# Design review: a minibinder against archemetzincin

The target is bacterial archemetzincin: MEGLYIALQPFGEVPDEVLEFLRGELPKRLFGIRVRKIKPPPIPKDAYDPSRGQYLSGPLLGSLQLPEGAVKALGVVDEDLYAPGLNFIFGQASLNGIGGIIALVRLRPEFWGERTGDPKALFLLRALKEAVHELSHSFGLRHCPDPSCVMHFSNTIWDTDRKGADFCGRCRSILGARMRDIIAKYKVRNAN

Starting binder: RKKSIEELENLYKKNKISIVQPIILVIEAVSNTEDGELADEIEEVINWDEIPEDDIVYVDGDLDFSDEDIEEIVEILKSFAE

Modelled complex:
Amino acid sequence: MEGLYIALQPFGEVPDEVLEFLRGELPKRLFGIRVRKIKPPPIPKDAYDPSRGQYLSGPLLGSLQLPEGAVKALGVVDEDLYAPGLNFIFGQASLNGIGGIIALVRLRPEFWGERTGDPKALFLLRALKEAVHELSHSFGLRHCPDPSCVMHFSNTIWDTDRKGADFCGRCRSILGARMRDIIAKYKVRNAN
Amino acid sequence: RKKSIEELENLYKKNKISIVQPIILVIEAVSNTEDGELADEIEEVINWDEIPEDDIVYVDGDLDFSDEDIEEIVEILKSFAE
């Protein structure tokens, strides 16, 4: 996978600390693939719903970019998001799509009034879990019934806290096969 | 009727290819009510192989559906599978 990477795309103002943490930790879960920050388009203003105080997530997902060498994209936004049928979301991705997005606002312990000894560490770990989860959907993984697997669904922040940032053995094997296949197809398409 | 249910029904009726997200939300919601037989039945009527991959969208967050909403969505989906 030399020269290939995950395109990390911070929408608007995103804390550098989150971006640097994801850059360092994502390769450890994604078979060593590098992560590079790129500048995405601005957040679409018409995605904002003032009655909710939230952005509709679909337009952000649809604005993700795959520059040359990028195999998948991860959008990161420090805004509150919703999707049809949900009051809010932590993340979203298309199965086998170009990438996913994660929303940071509700990952903060302060949002929930939590008392924790290390709120920054908890926030960063939550962001990592969501980032791994959404990127893995874009590599073709579905939700996992193992409640400790990062691919288990999260309807509440507590679901996110109960699961780990790592895959169960089955999901790790599936991800490895999917990544090898996608990288091989990318190299064939770009060898011309 | 909640606005989110009307939006789901309208998406399904008007744009059948882009309704996979609502279907996934209903399967997850039904599984949370411990009705695994119903969840399996819904999954069996879906032709996953004919759904474009770009239309399979996963979201993780707080569902805006009551038990009654879920029952209504299930009935709507079953009516389209028949």
């Amino acid at each position: 996978m030399e020269g290939l990477y995950i395109a990390l795309q911070p929408f608007g103002e995103v804390p550098d600390e989150v971006l640097e943490f994801l850059r360092g930790e994502l390769p450890k879960r994604l078979f060593g693939i590098r992560v590079r920050k790129i500048k995405p388009p601005p957040i679409p203003k018409d995605a904002y719903d003032p009655s909710r105080g939230q952005y509709l997530s679909g337009p952000l997902l649809g604005s993700l970019q795959l520059p040359e060498g990028a195999v998948k994209a991860l959008g990161v936004v420090d805004e509150d998001l919703y999707a049809p049928g949900l009051n809010f979301i932590f993340g979203q991705a298309s199965l086998n799509g170009i990438g996913g997005i994660i929303a940071l606002v509700r990952l903060r312990p302060e949002f929930w009034g939590e008392r924790t000894g290390d709120p920054k560490a908890l926030f960063l770990l939550r962001a990592l879990k969501e980032a791994v989860h959404e990127l893995s959907h874009s590599f073709g993984l579905r939700h996992c019934p193992d409640p400790s697997c990062v691919m288990h669904f999260s309807n509440t922040i507590w679901d996110t806290d109960r699961k780990g940032a790592d895959f169960c053995g089955r999901c790790r094997s599936i991800l490895g096969a999917r990544m090898r296949d996608i990288i091989a197809k990318y190299k064939v398409r770009n060898a011309n | 009727r909640k606005k989110s249910i009307e939006e789901l029904e309208n998406l399904y009726k008007k744009n059948k290819i882009s309704i996979v997200q609502p279907i996934i939300l209903v399967i997850e919601a039904v599984s949370n009510t411990e009705d695994g037989e119903l969840a399996d039945e819904i999954e069996e009527v879906i032709n996953w192989d004919e759904i474009p991959e770009d239309d399979i969208v996963y979201v993780d967050g707080d569902l805006d559906f009551s038990d009654e909403d879920i029952e209504e969505i299930v009935e709507i989906l079953k009516s389209f599978a028949e």

All structures here were predicted, and every change in binding was judged by computation rather than measured.

## Helix 2 and the binder's strand

The first step combined P22→L and E28→Q in the binder's second helix. P22 had no consistent contact with the target, while E28 hydrogen-bonded to target H143. The pair ranked higher than the start and became the running best. L22 also lacked a steady contact, but Q28 lay against target F153 and hydrogen-bonded to N155, and binder I17 came to rest on target P84. A neutral amide may suit that surface better, and removing a proline may have steadied the helix; the step did not separate these effects.

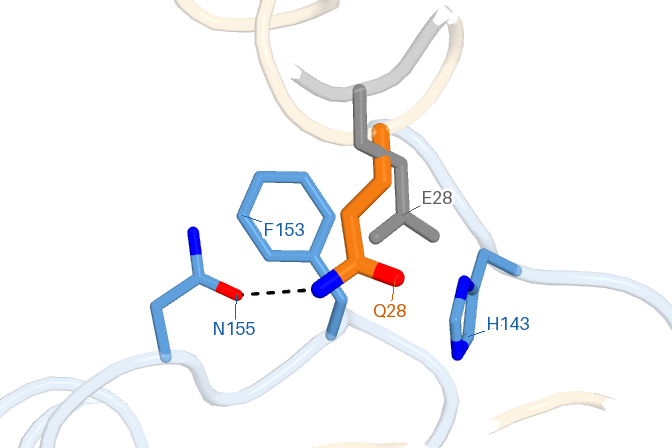
E28→Q near target H143, F153 and N155, with the old side chain in gray, the new one in orange and target residues in blue. The close-ups each come from a single predicted structure, whose polar contacts are dashed; the text follows the consensus of the predictions, so the two can differ.

Step 2 made D60→V in the binder's strand. D60 paired its backbone with target F90 and G91 and hydrogen-bonded to H133, H143 and the backbone of S154, despite sitting near the like charges of E130 and E134. The mutant ranked lower and was dropped. It could not be placed reliably on the target. Valine offers no side-chain hydrogen bonds, which probably mattered more in this polar pocket than any relief of charge repulsion.

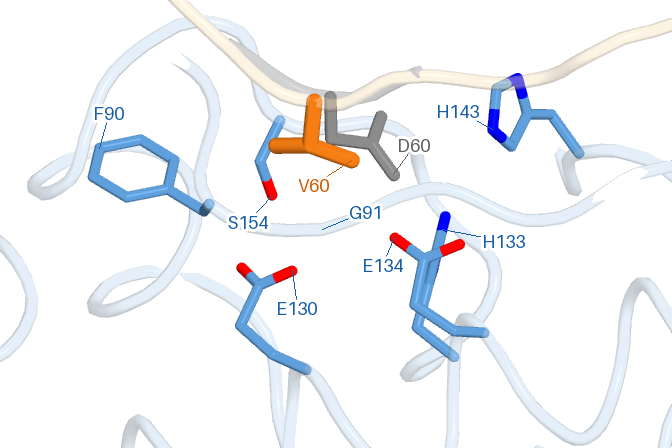
D60→V among target F90, G91, E130, H133, E134, H143 and S154.

In step 3, V57→I enlarged a strand residue that rested on target Q92. This ranked higher and was carried forward. I57 touched the same residue, so no new partner explained the gain. Isoleucine keeps the β-branching that favors strands, and its extra carbon may have fitted Q92 more closely.

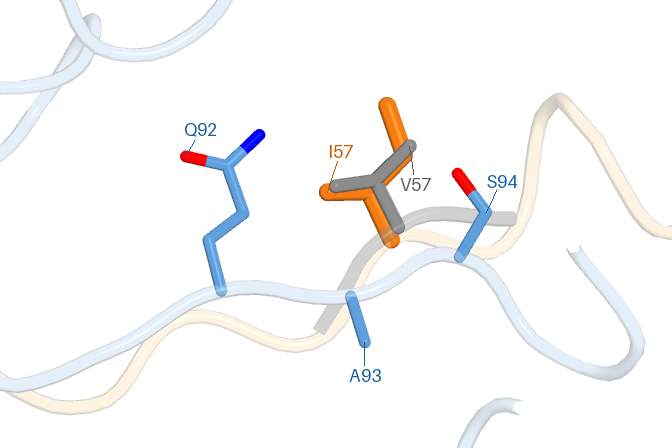
V57→I beside target Q92, A93 and S94.

## Around the target's P84–N87 loop

Step 4 paired N15→F with L63→I. Binder N15 only grazed target P84 and G85; L63 leaned on L86 and made a backbone hydrogen bond to N87. The design ranked higher, and both mutations joined the running best. F15 had no lasting target contact. I63 still met L86 but lost the bond to N87, and binder D64 stopped packing against G85. Meanwhile, binder D60 gained contacts with target F90 and F153 and a salt bridge to K163. The strand may have seated better, though neither mutation can be credited alone.

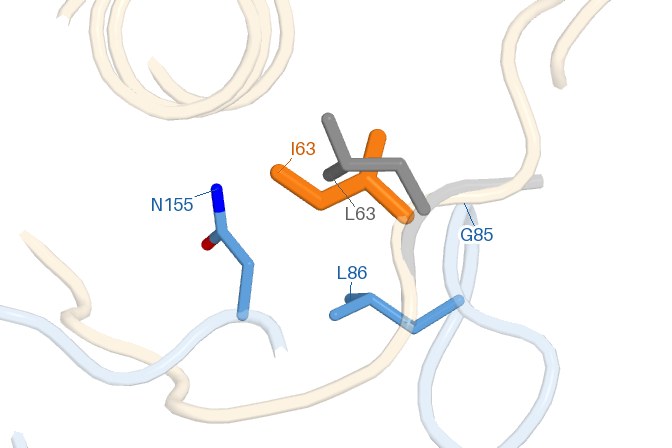
L63→I with target G85, L86 and N155.

Step 5 tried I17→V and S18→N in a binder loop, where I17 touched target P84 and S18 made no regular contact. The ranking hardly moved, and the running best stood. V17 still reached P84 and N18 found no partner, suggesting that a smaller hydrophobic residue was enough at this edge.

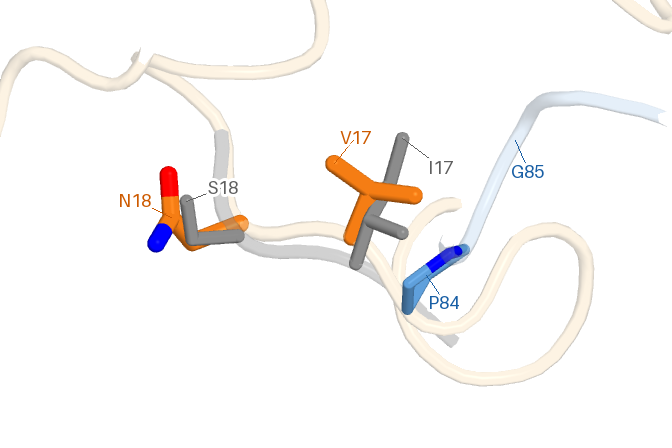
I17→V and S18→N near target P84 and G85.

## Both sides of the strand

S31→W and Y58→Q made up step 6. Binder S31 sat against target F153. Y58 paired its backbone with target A93 and laid its side chain against L95, H137, R142 and H143. The result ranked far lower and was discarded. No trustworthy complex was predicted. Glutamine probably could not replace the broad surface of the aromatic ring, but a tryptophan crowding F153 could also have been responsible.

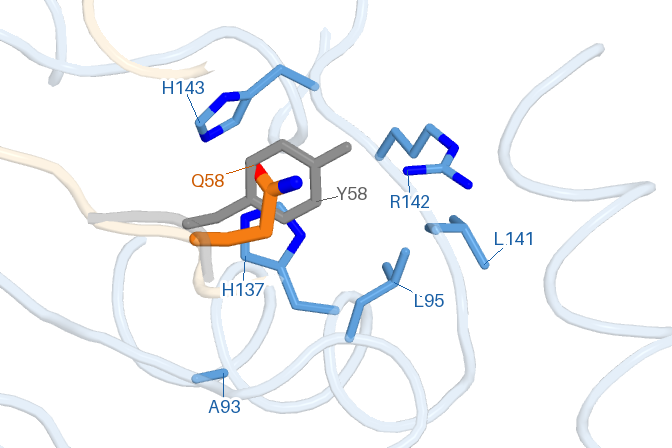
Y58→Q by target A93, L95, H137, L141, R142 and H143.

Step 7 introduced V59→H, where the binder's valine contacted target L86, I89 and Q92. It ranked about level with the running best and was not adopted. H59 preserved those contacts and added a hydrogen bond to Q92, while binder D60 traded contact with target F153 for E130. The new bond may simply have offset the cost of putting a polar ring beside hydrophobic residues.

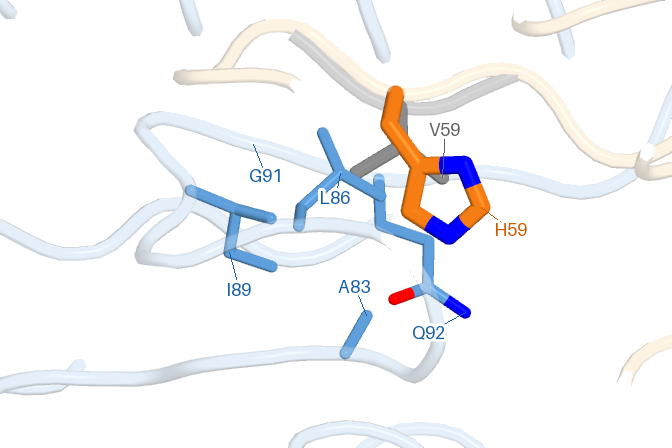
V59→H with target A83, L86, I89, G91 and Q92.

Step 8 changed the loop after the strand with D62→G, I63→V and D64→Y. Binder D62 shared backbone hydrogen bonds with target N87 and F88 and also bonded to N87 through a side chain. I63 touched L86, and D64 paired its backbone with G85 while resting on L86 and N87. This design ranked far lower, so none of the three was kept. Its position on the target was uncertain. A flexible glycine, a shorter hydrophobic side chain and a bulky tyrosine may together have upset the backbone pairing.

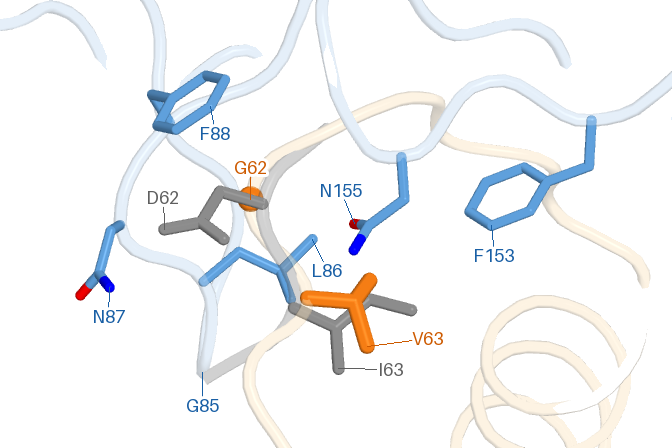
D62→G and I63→V along target G85, L86, N87 and F88, with F153 and N155.

## The flanking contacts

In step 9, E53→D shortened a binder loop residue that hydrogen-bonded to target N96. The rank was essentially unchanged, leaving the running best in place. D53 kept the bond and also touched target L95. The loop apparently could present a carboxylate from either length of side chain.

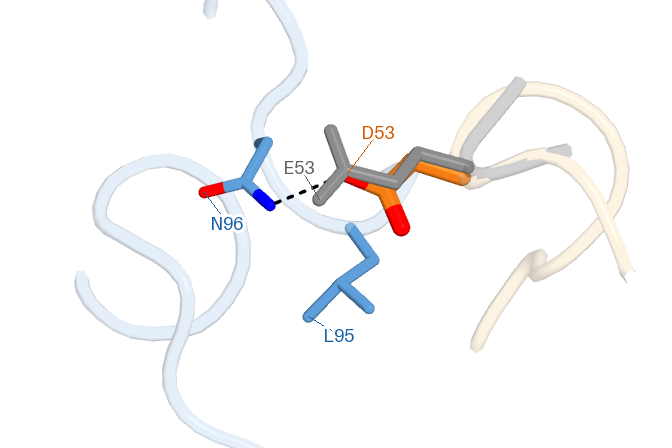
E53→D next to target L95 and N96.

Step 10 combined L25→K and D54→N. L25, in the binder's second helix, packed against target L86, whereas D54 had no stable contact. The pair ranked far lower and was set aside. The prediction gave no dependable binding arrangement. Lysine was the likelier cause, since it put a charge where two leucines had met, though it was not tested alone.

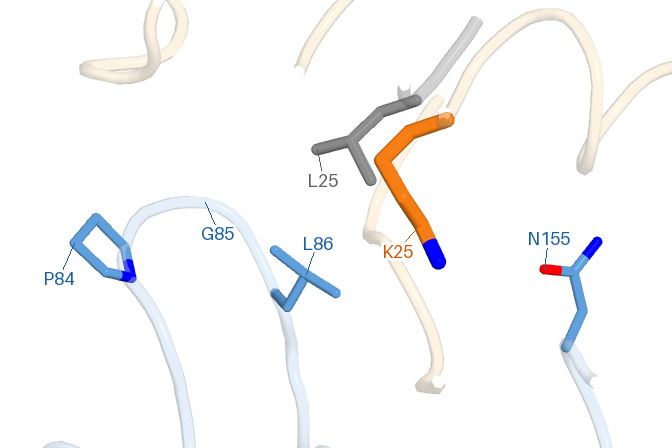
L25→K facing target P84, G85, L86 and N155.

## The strand and its adjoining loops

Step 11 brought together E53→I, D60→K and G61→A. Binder E53 bonded to target N96, and G61 paired its backbone with S154. D60 held its bonds to F90, G91, H133 and S154, plus the salt bridge to K163. The combination ranked far lower and went no further. It had no credible placement on the target. Lysine might have seemed a match for target E130 and E134, but it is much longer than aspartate and could repel K163. The added methyl at 61 and the loss of a polar group at 53 may also have hurt.

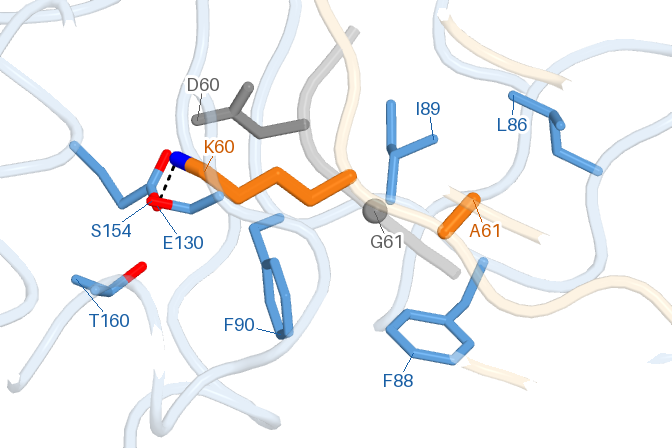
D60→K and G61→A amid target L86, F88, I89, F90, E130, S154 and T160.

Step 12 revisited V59→H, now with S31→T and D64→S. Binder S31 touched target F153, and V59 touched L86, I89 and Q92. D64 paired its backbone with G85 and lay against L86 and N87. Together these ranked higher and formed the new running best. T31 stayed on F153, H59 again bonded to Q92, and binder D60 again picked up target E130. S64 gave up N87 but kept the backbone pairing and added a side-chain hydrogen bond to the G85 backbone. Since H59 alone had made little difference, the gain probably involved T31, S64 or their interplay with it.

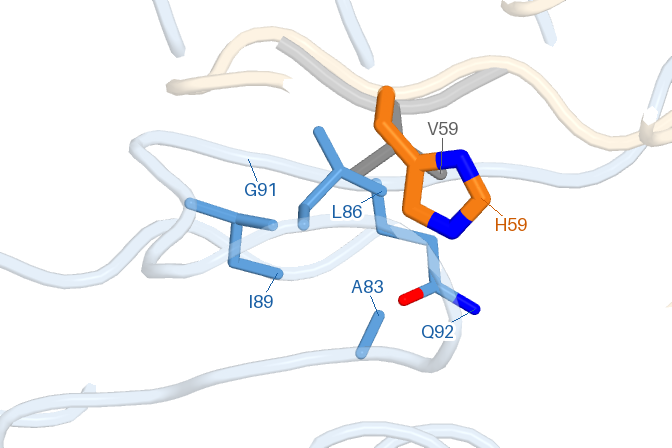
V59→H against target A83, L86, I89, G91 and Q92.

Step 13 applied I57→R, D60→S and F65→N. Binder I57 rested on target Q92 and F65 on G85, while D60 remained bonded to F90, G91, H133, S154 and K163. The variant ranked far lower and was rejected. It could not be positioned with confidence. Serine is polar but has neither the reach nor the charge of aspartate, so it probably could not sustain that network. Making the residues at 57 and 65 polar may have added to the loss.

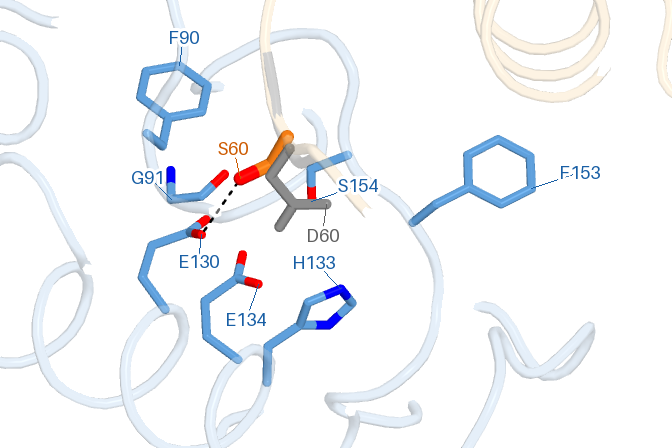
D60→S with target F90, G91, E130, H133, E134, F153 and S154.

In step 14, V30→G accompanied S64→N. V30, in the binder's second helix, had no persistent target contact; S64 bonded to the backbone of target G85 and touched L86. This ranked lower, and the running best was retained. N64 kept the backbone pairing but exchanged its side-chain bond to G85 for one to N87, and binder N32 lost its hydrogen bond to target H152. Glycine may have loosened the end of the helix near N32, although the exchange at 64 could also have been unfavorable.

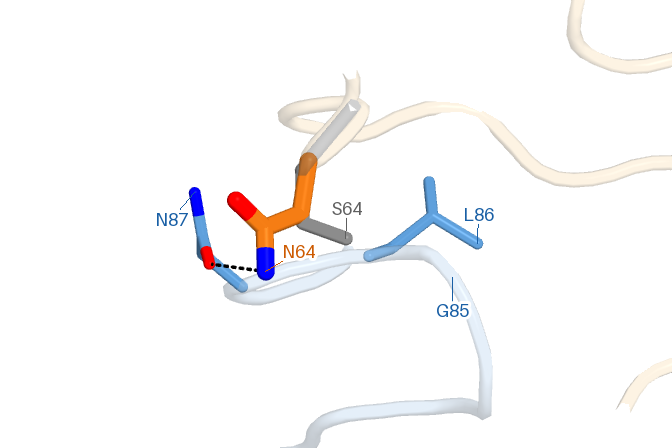
S64→N beside target G85, L86 and N87.

Step 15 tried E53→D again, this time with D54→S. Binder E53 contacted target L95 and bonded to N96, while D54 only brushed S94 and L95. The design ranked much the same as the running best and did not replace it. D53 preserved the contacts of E53, and S54 just skimmed S94. The charge at 54 thus seemed dispensable, which pointed further toward L25→K as the problem in step 10.

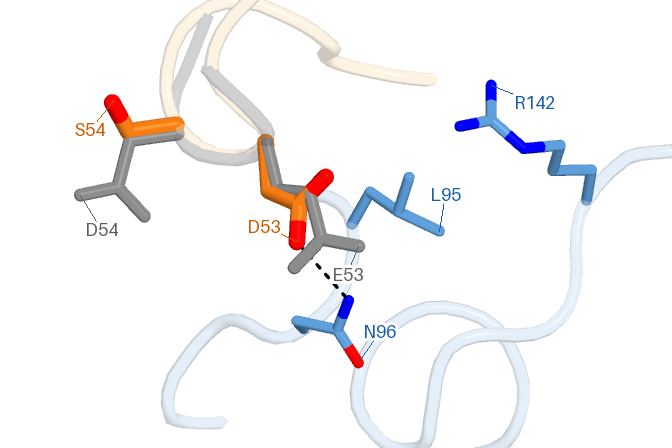
E53→D and D54→S near target L95, N96 and R142.

## What the predictions favor

The best design came from step 12 and carried N15→F, P22→L, E28→Q, S31→T, V57→I, V59→H, L63→I and D64→S. It ranked far higher than the start, with a confidently predicted interface.

Its sequence: RKKSIEELENLYKKFKISIVQLIILVIQAVTNTEDGELADEIEEVINWDEIPEDDIIYHDGDISFSDEDIEEIVEILKSFAE

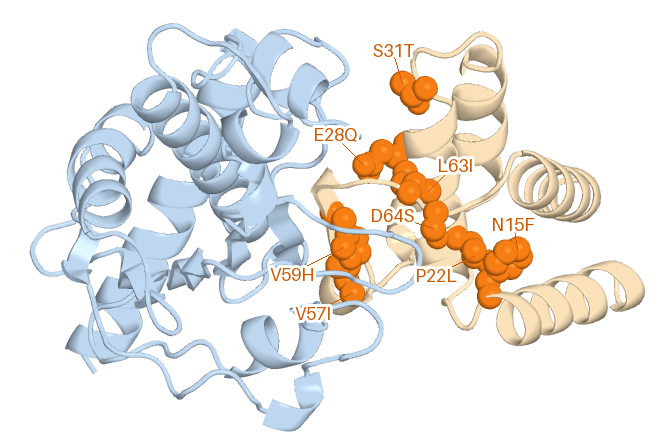
The whole final complex, with the target in pale blue, the binder in pale orange and side chains that differ from the start as orange spheres.

The predictions favored an extended binder segment, residues 56–64, pairing its backbone with target L95, A93, G91, F90, F88, N87, G85 and S154. At its center they favored aspartate at 60, reaching target H133, S154 and K163. Every design that replaced it ranked lower, though only valine was tested alone. The best design also kept aromatic Y58 against target L95, H137, R142 and H143, a compact G61, and D62 at target N87. These were changed only alongside other mutations, so their individual importance remained an inference.

Around that core, the modelled interface suited isoleucine at 57 against target Q92, valine or histidine at 59, and hydrophobic residues at 25 and 63 against target L86. Small or neutral polar side chains fitted the edges: Q28 and T31 by target F153, and S64 by G85. Binder positions 17, 18, 53 and 54 tolerated modest changes.

The predictions argued most directly against replacing D60. With less certainty, they disfavored a charge at 25, a bulky residue at 31, loss of the ring at 58, glycine at 30 and wholesale changes to residues 62–64.